Scientist: The target is a DUF3942 family protein from Bacillus: MSKLDQFIERAKAYVVTDVEEKALREKYKEVIMSTMQKIRDGLKQVEGYDYHVDAEETYSNLTLHDKKVVIMIDSVKNHITVYENSDIIDEIILKEGHLFSTKHEQIFTEDILVDYLNETFKGIIG

The starting nanobody, numbered sequentially along its chain, is: EVQLLESGGGEVQPGGSLRLSCAASGFTISDYIMSWYRQAPGKQREWVSIILTDGSTFYAESVKGRFTISRDNAKNTLYLQMSSLRAEDTAVYYCAKTDTPPSPIVGYWGQGTLVTVKP

Predicted structure:
Amino acid sequence: MSKLDQFIERAKAYVVTDVEEKALREKYKEVIMSTMQKIRDGLKQVEGYDYHVDAEETYSNLTLHDKKVVIMIDSVKNHITVYENSDIIDEIILKEGHLFSTKHEQIFTEDILVDYLNETFKGIIG
Amino acid sequence: EVQLLESGGGEVQPGGSLRLSCAASGFTISDYIMSWYRQAPGKQREWVSIILTDGSTFYAESVKGRFTISRDNAKNTLYLQMSSLRAEDTAVYYCAKTDTPPSPIVGYWGQGTLVTVKP
């Protein structure tokens, strides 16, 4: 392999890594942040004290009473981790340009996120 | 300027305990998400534990029940109490400060402290 070929391979590895990090953050905003924003906006329509919502670009939190779902980007692994209280319930990766749930082995969507919320909060909201 | 200085690493027998410290300067530790990572020789650096600004804590499955992350805001210091140590816990442990709250993205790393669990 020539010196030029070796340089090109190193440059390709760098470019791919940067693209993947940017793509993960964009998909986080598109799927996860957007869902959390809808929840926050919906809950603002009623007066209440026993909830908290964070709908940020790399971090999400829905707390109702004594239960929470937290979602965070791990920038080192370039993964997204979903927590129910203190337990990890899913790790989401970027696969072929989509968020992919490793638990469900399918594309991670708003519907899957809502399924996690319903499961976590069923004892509170039914 | 942000500085993170880890200490407390060393050699320990299996089943033993160590307490790692990370003295922070240049920022108020309770204003940021703080975390511990580790890197074994020849392996990718991996997340160990995280403490959010509200005090909530989360752990990698491999260390849950054995490690405890905490902070002392008066000393501006992050801790990792490790117990029931195993050979697979051998690694360089890094203190990490996130970028801008509430972001969990690491912005700064310490130099690391080596933990060796002897067989």
């Amino acid at each position: 392999m020539s010196k030029l070929d070796q340089f090109i391979e190193r440059a390709k590895a760098y470019v791919v890594t940067d693209v993947e990090e940017k793509a993960l953050r964009e998909k986080y905003k598109e799927v996860i942040m957007s869902t959390m924003q809808k929840i926050r906006d919906g809950l603002k329509q009623v007066e209440g004290y026993d909830y908290h919502v964070d709908a940020e670009e790399t971090y999400s939190n829905l707390t109702l009473h004594d239960k929470k779902v937290v979602i965070m980007i791990d920038s080192v692994k370039n993964h997204i981790t979903v927590y129910e209280n203190s337990d990890i319930i899913d790790e989401i990766i970027l696969k072929e340009g989509h968020l992919f749930s490793t638990k469900h082995e399918q594309i991670f969507t708003e519907d899957i996120l809502v399924d996690y919320l319903n499961e976590t909060f069923k004892g509170i909201i039914g | 300027e942000v500085q993170l200085l880890e200490s407390g690493g060393g050699e320990v027998q299996p089943g033993g305990s160590l307490r790692l410290s990370c003295a922070a300067s240049g920022f108020t530790i309770s204003d940021y998400i703080m975390s511990w990572y580790r890197q074994a020789p020849g392996k990718q650096r991996e997340w160990v534990s995280i403490i959010l600004t509200d005090g909530s804590t989360f752990y990698a499955e491999s260390v849950k029940g054995r490690f405890t992350i905490s902070r002392d805001n008066a000393k501006n210091t992050l801790y990792l109490q490790m117990s029931s140590l195993r050979a697979e816990d051998t690694a360089v442990y890094y203190c990490a400060k996130t970028d801008t709250p509430p972001s969990p993205i690491v912005g700064y790393w310490g130099q690391g402290t080596l933990v060796t669990v002897k067989p």

Colleague: All the structures and binding outcomes here are computed, not measured.

Scientist: The binder's I105, in CDR3, rests against the target's T58 and S75. What's the predicted effect of I to L at position 105?

Colleague: Negative. The variant has no reliable bound structure, so its contacts can't explain why. Leucine matches isoleucine in size but branches differently, which suggests that shape matters here.

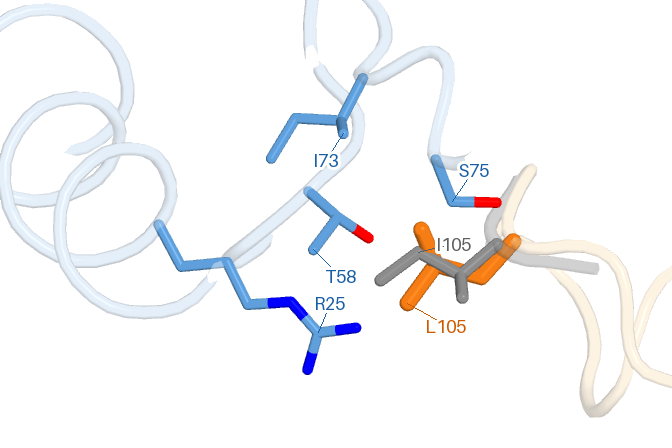
I to L at position 105 beside target R25, T58, I73 and S75, with the old side chain gray, the new one orange and target residues blue. Throughout, dashed lines are the polar contacts of just the one model drawn; the discussion ignores those that don't recur across predictions.

Scientist: Next door, P104 touches target T58 and M72. Is the variant with P to A at position 104 a stronger binder?

Colleague: Yes, it's predicted to be far stronger, and it becomes the parent sequence. A104 keeps both contacts and adds a backbone hydrogen bond to T58, probably because alanine has the backbone NH that proline lacks. Elsewhere, binder I33 meets target Y59 as P102 leaves it, and binder L52 reaches target V70.

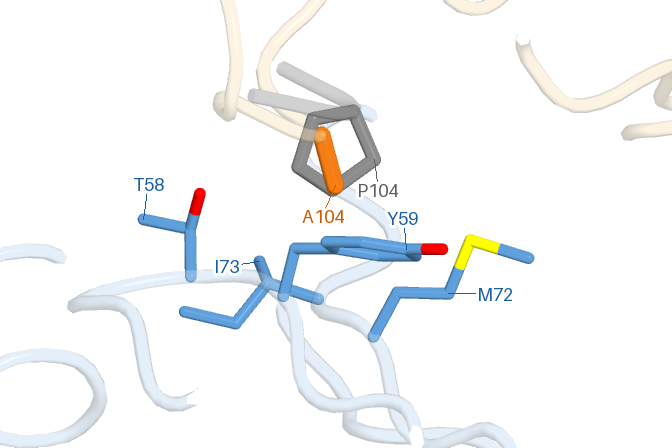
P to A at position 104, with target T58, Y59, M72 and I73.

Scientist: In CDR2, F58 lies against target V70, Y83, N85 and S86. Verdict on F to L at position 58?

Colleague: Beneficial in the predictions, so it's carried forward. L58 touches only Y83 and S86, and binder L52 loses target Y59. Those losses don't explain the gain, though a smaller hydrophobic side chain may fit more comfortably.

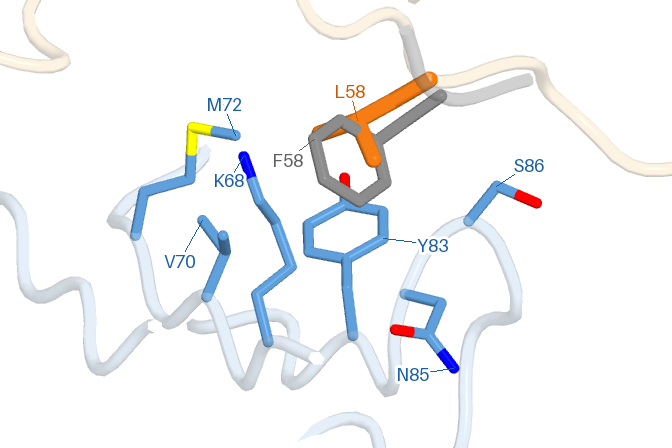
F to L at position 58, with target V70, Y83, N85 and S86.

Scientist: Binder I105 now contacts target R25, T58, I73 and S75. I was wondering whether I to Y at position 105 makes this a weaker binder.

Colleague: Yes, a weaker binder as modelled. Y105 retains only S75, although binder P102 regains target Y59. The ring apparently can't settle where isoleucine does.

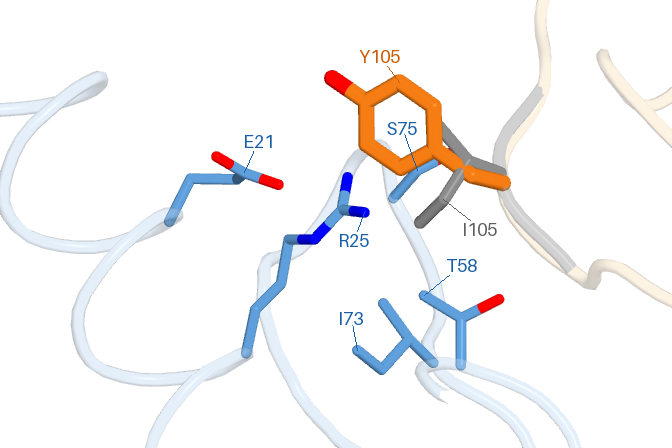
I to Y at position 105, near target E21, R25, T58, I73 and S75.

Scientist: I only have budget for variants that improve binding. Does L to Y at position 58, where leucine touches target Y83 and S86, qualify?

Colleague: It doesn't; predicted binding goes down. Y58 adds target V70 and N85, with a hydrogen bond to the N85 backbone, and binder L52 recovers target Y59. However, binder S103 loses its hydrogen bond to target T58. An aromatic ring here may make local contacts at the expense of the overall fit.

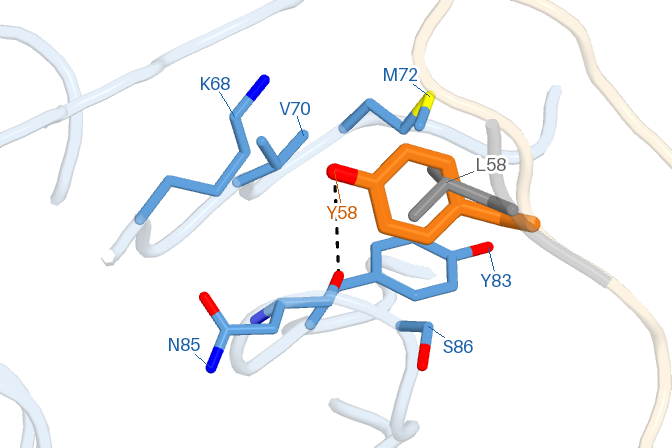
L to Y at position 58, near target V70, Y83, N85 and S86.

Scientist: I33 in CDR1 leans on target Y59, and the backbone of V106 in CDR3 hydrogen-bonds to target S75. What's the effect of I to W at position 33 together with V to H at position 106?

Colleague: Strongly negative, by prediction, with no dependable placement on the target. Either larger side chain could crowd the interface, but this variant can't separate their effects.

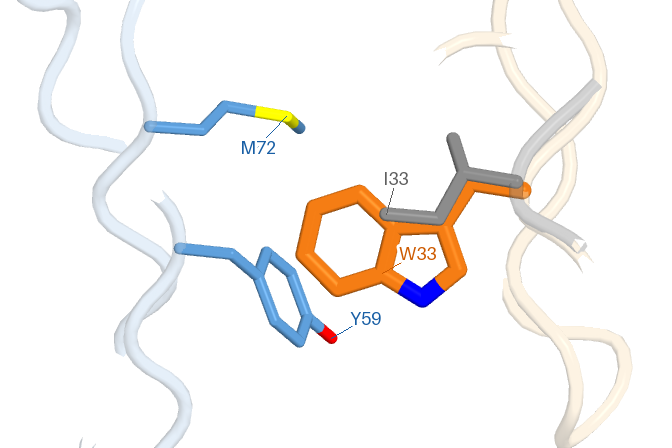
I to W at position 33, overlaid on the parent sequence's pose, with target Y59 and M72.

Scientist: I29, also in CDR1, has no consistent target contact. Does I to L at position 29 give a stronger binder?

Colleague: No, it's expected to bind about as well, and the parent sequence keeps isoleucine. L29 makes no regular contact either, which is probably why the swap matters little.

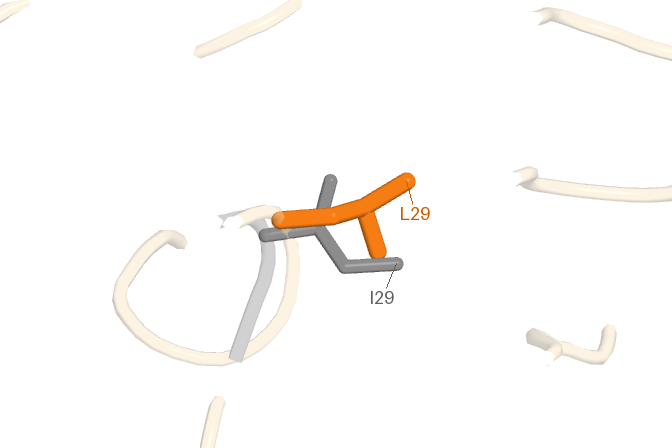
I to L at position 29, with no target residue close enough to draw.

Scientist: Back to binder I105 and its target neighbors R25, T58, I73 and S75. Verdict on I to K at position 105?

Colleague: Highly detrimental, as computed. K105 forms a salt bridge with target E21, but puts its positive charge near R25. Repulsion and the lost packing likely outweigh the new bridge.

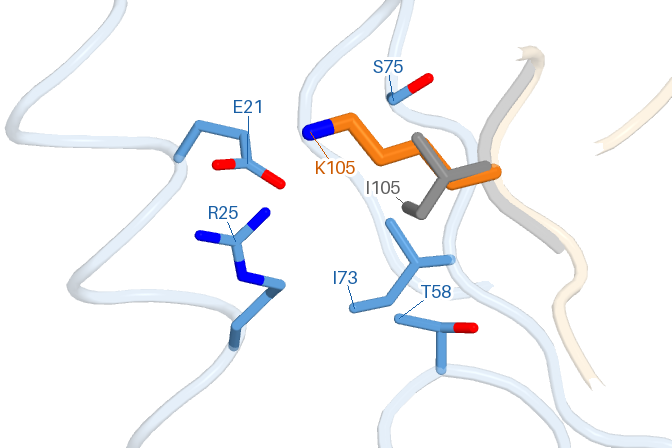
I to K at position 105, among target E21, R25, T58, I73 and S75.

Scientist: The binder's own Y59, in CDR2, only grazes target S86. Might Y to Q at position 59 make it a weaker binder?

Colleague: Not weaker, just about equivalent in the predictions, and the change isn't kept. Q59 also just brushes S86, so this side chain seems peripheral. Binder K64 loses its hydrogen bond to the S86 backbone at little apparent cost.

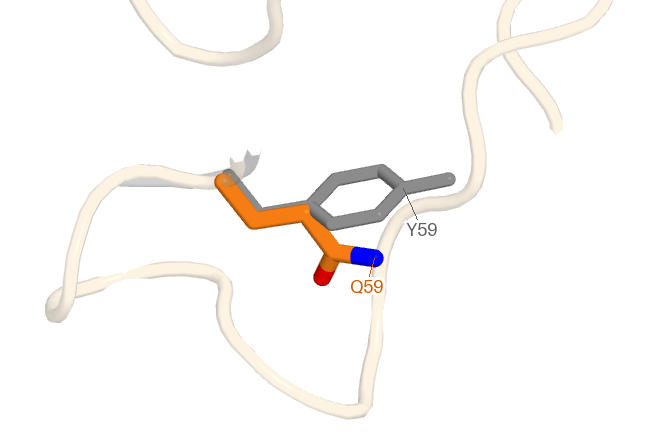
Y to Q at binder position 59, with no target residue near enough to show.

Scientist: Does I to Y at position 33, replacing the isoleucine against target Y59, qualify for my budget?

Colleague: It doesn't; predicted binding falls steeply. No trustworthy bound structure emerges, so it's only an inference that the ring is too bulky beside the target's tyrosine.

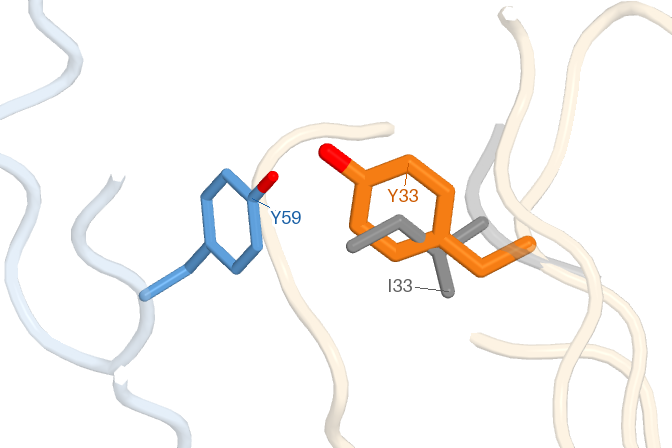
I to Y at position 33, beside target Y59.

Scientist: Binder L58 touches target Y83 and S86, while V106 has its backbone bond to target S75. What's the effect of L to N at position 58 plus V to S at position 106?

Colleague: Very negative, as modelled, and the binding geometry is uncertain. Both changes swap a hydrophobic side chain for a polar one, which could cost packing, but neither can be blamed individually.

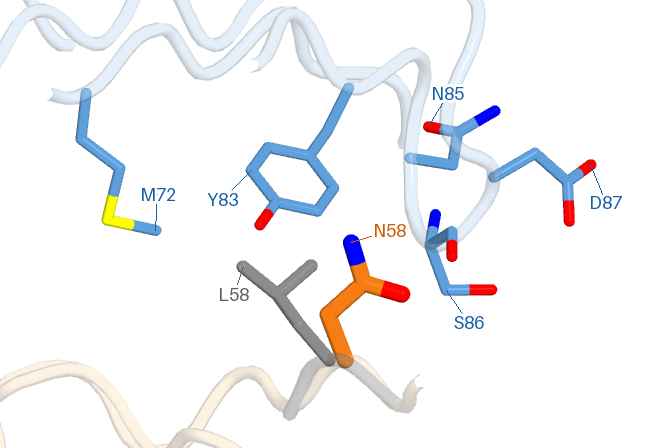
L to N at position 58, overlaid on the parent sequence's pose, with target M72, Y83, N85, S86 and D87.

Scientist: Binder A104 sits against target T58 and M72, with its backbone bonded to T58. Is the variant with A to L at position 104 stronger?

Colleague: No, it's predicted to be a far weaker binder, and it can't be placed with confidence. Leucine still has a backbone NH, so its size is the likelier problem.

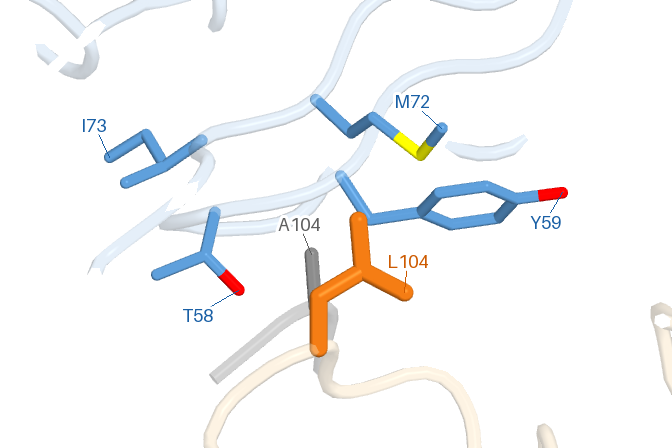
A to L at position 104, beside target T58, Y59, M72 and I73.

Scientist: Verdict on A to P at position 104, restoring proline where alanine meets target T58 and M72?

Colleague: Severely detrimental to predicted binding. P104 touches target T58, Y59 and M72, and binder P102 also reaches Y59, but the backbone bond to T58 disappears. So do the hydrogen bonds from binder S103 to T58 and from V106 to target S75, along with I105's contact with target R25. Proline seems to unsettle this whole stretch of CDR3.

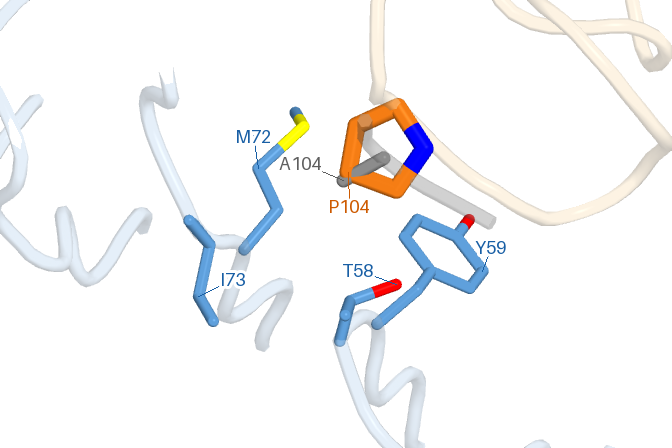
A to P at position 104, near target T58, Y59, M72 and I73.

Scientist: Binder V106 holds target S75 through its backbone. Could you tell me if V to F at position 106 weakens binding?

Colleague: Yes, it's computed to be much weaker, with no convincing bound arrangement. Even where the contact is through the backbone, a bulky side chain may keep the loop from lining up.

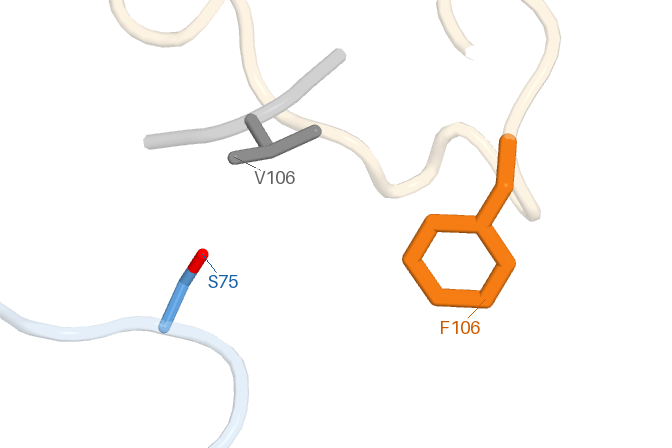
V to F at position 106, overlaid on the parent sequence's pose, with target S75.

Scientist: Does A to F at position 104, replacing the alanine against target T58 and M72, earn a place in my budget?

Colleague: It doesn't; expected binding drops sharply. The complex is too uncertain to read contacts from, but the result fits a space too tight for large side chains.

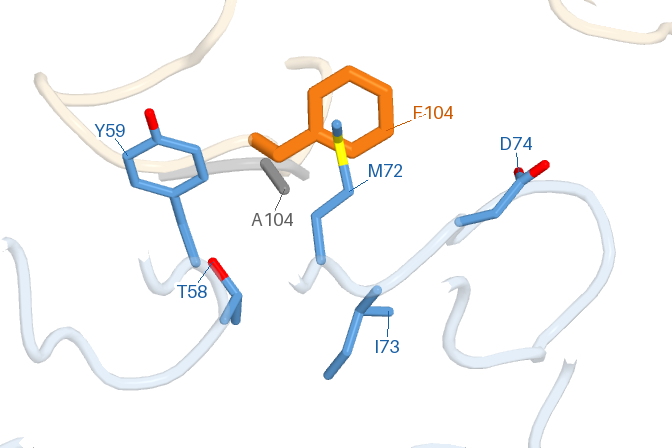
A to F at position 104, with target T58, Y59, M72, I73 and D74.

Scientist: In CDR3, T100 has no persistent target contact, and P102 touches target E56. What's the effect of T to S at position 100 with P to K at position 102?

Colleague: Positive, by prediction, and both changes enter the parent sequence. S100 still makes no regular contact, while K102 stays against E56 and adds a salt bridge to it. That charge pairing plausibly helps, though neither change is tested alone.

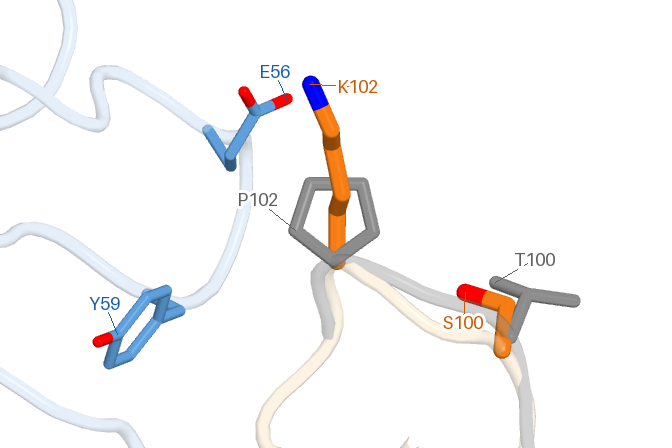
T to S at position 100 and P to K at position 102, with target E56 and Y59.

Scientist: Which design ranks highest overall?

Colleague: The one carrying L58, S100, K102 and A104, which has a confidently modelled interface and is predicted to bind far better than the start: EVQLLESGGGEVQPGGSLRLSCAASGFTISDYIMSWYRQAPGKQREWVSIILTDGSTLYAESVKGRFTISRDNAKNTLYLQMSSLRAEDTAVYYCAKTDSPKSAIVGYWGQGTLVTVKP

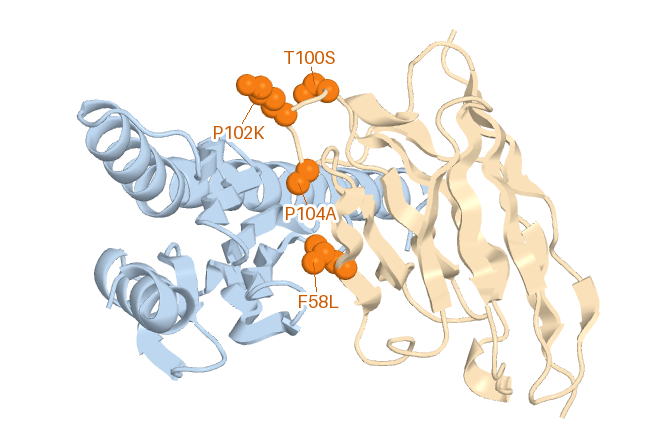
The whole final complex, with the target pale blue, the binder pale orange and the side chains that differ from the start as orange spheres.

Scientist: So what does this target want from a binder?

Colleague: The predictions favor a close-fitting CDR3, with S103 and the A104 backbone hydrogen-bonded to target T58, and the V106 backbone to target S75. They prefer small alanine at 104 and hydrophobic, beta-branched residues beyond it: isoleucine at 105 and valine at 106. Lysine at 102, facing target E56, is favored in combination with serine at 100.

Outside CDR3, they favor medium-sized aliphatic side chains: I33 against target Y59 and M72, and L58 against target Y83 and S86. Other modelled contacts go untested. Binder Y37, Q44 and W109 meet target V76, while binder W47, I50 and L52 touch target Y83, M72 and V70, respectively. Binder D54 and S56 engage target K68, and binder K64 pairs with target D87.

Binder positions 29 and 59 appear to tolerate the changes tried. The predictions argue against proline or bulk at 104, aromatic rings at 33, 58, 105 or 106, and leucine or, especially, a positive charge at 105, beside target R25.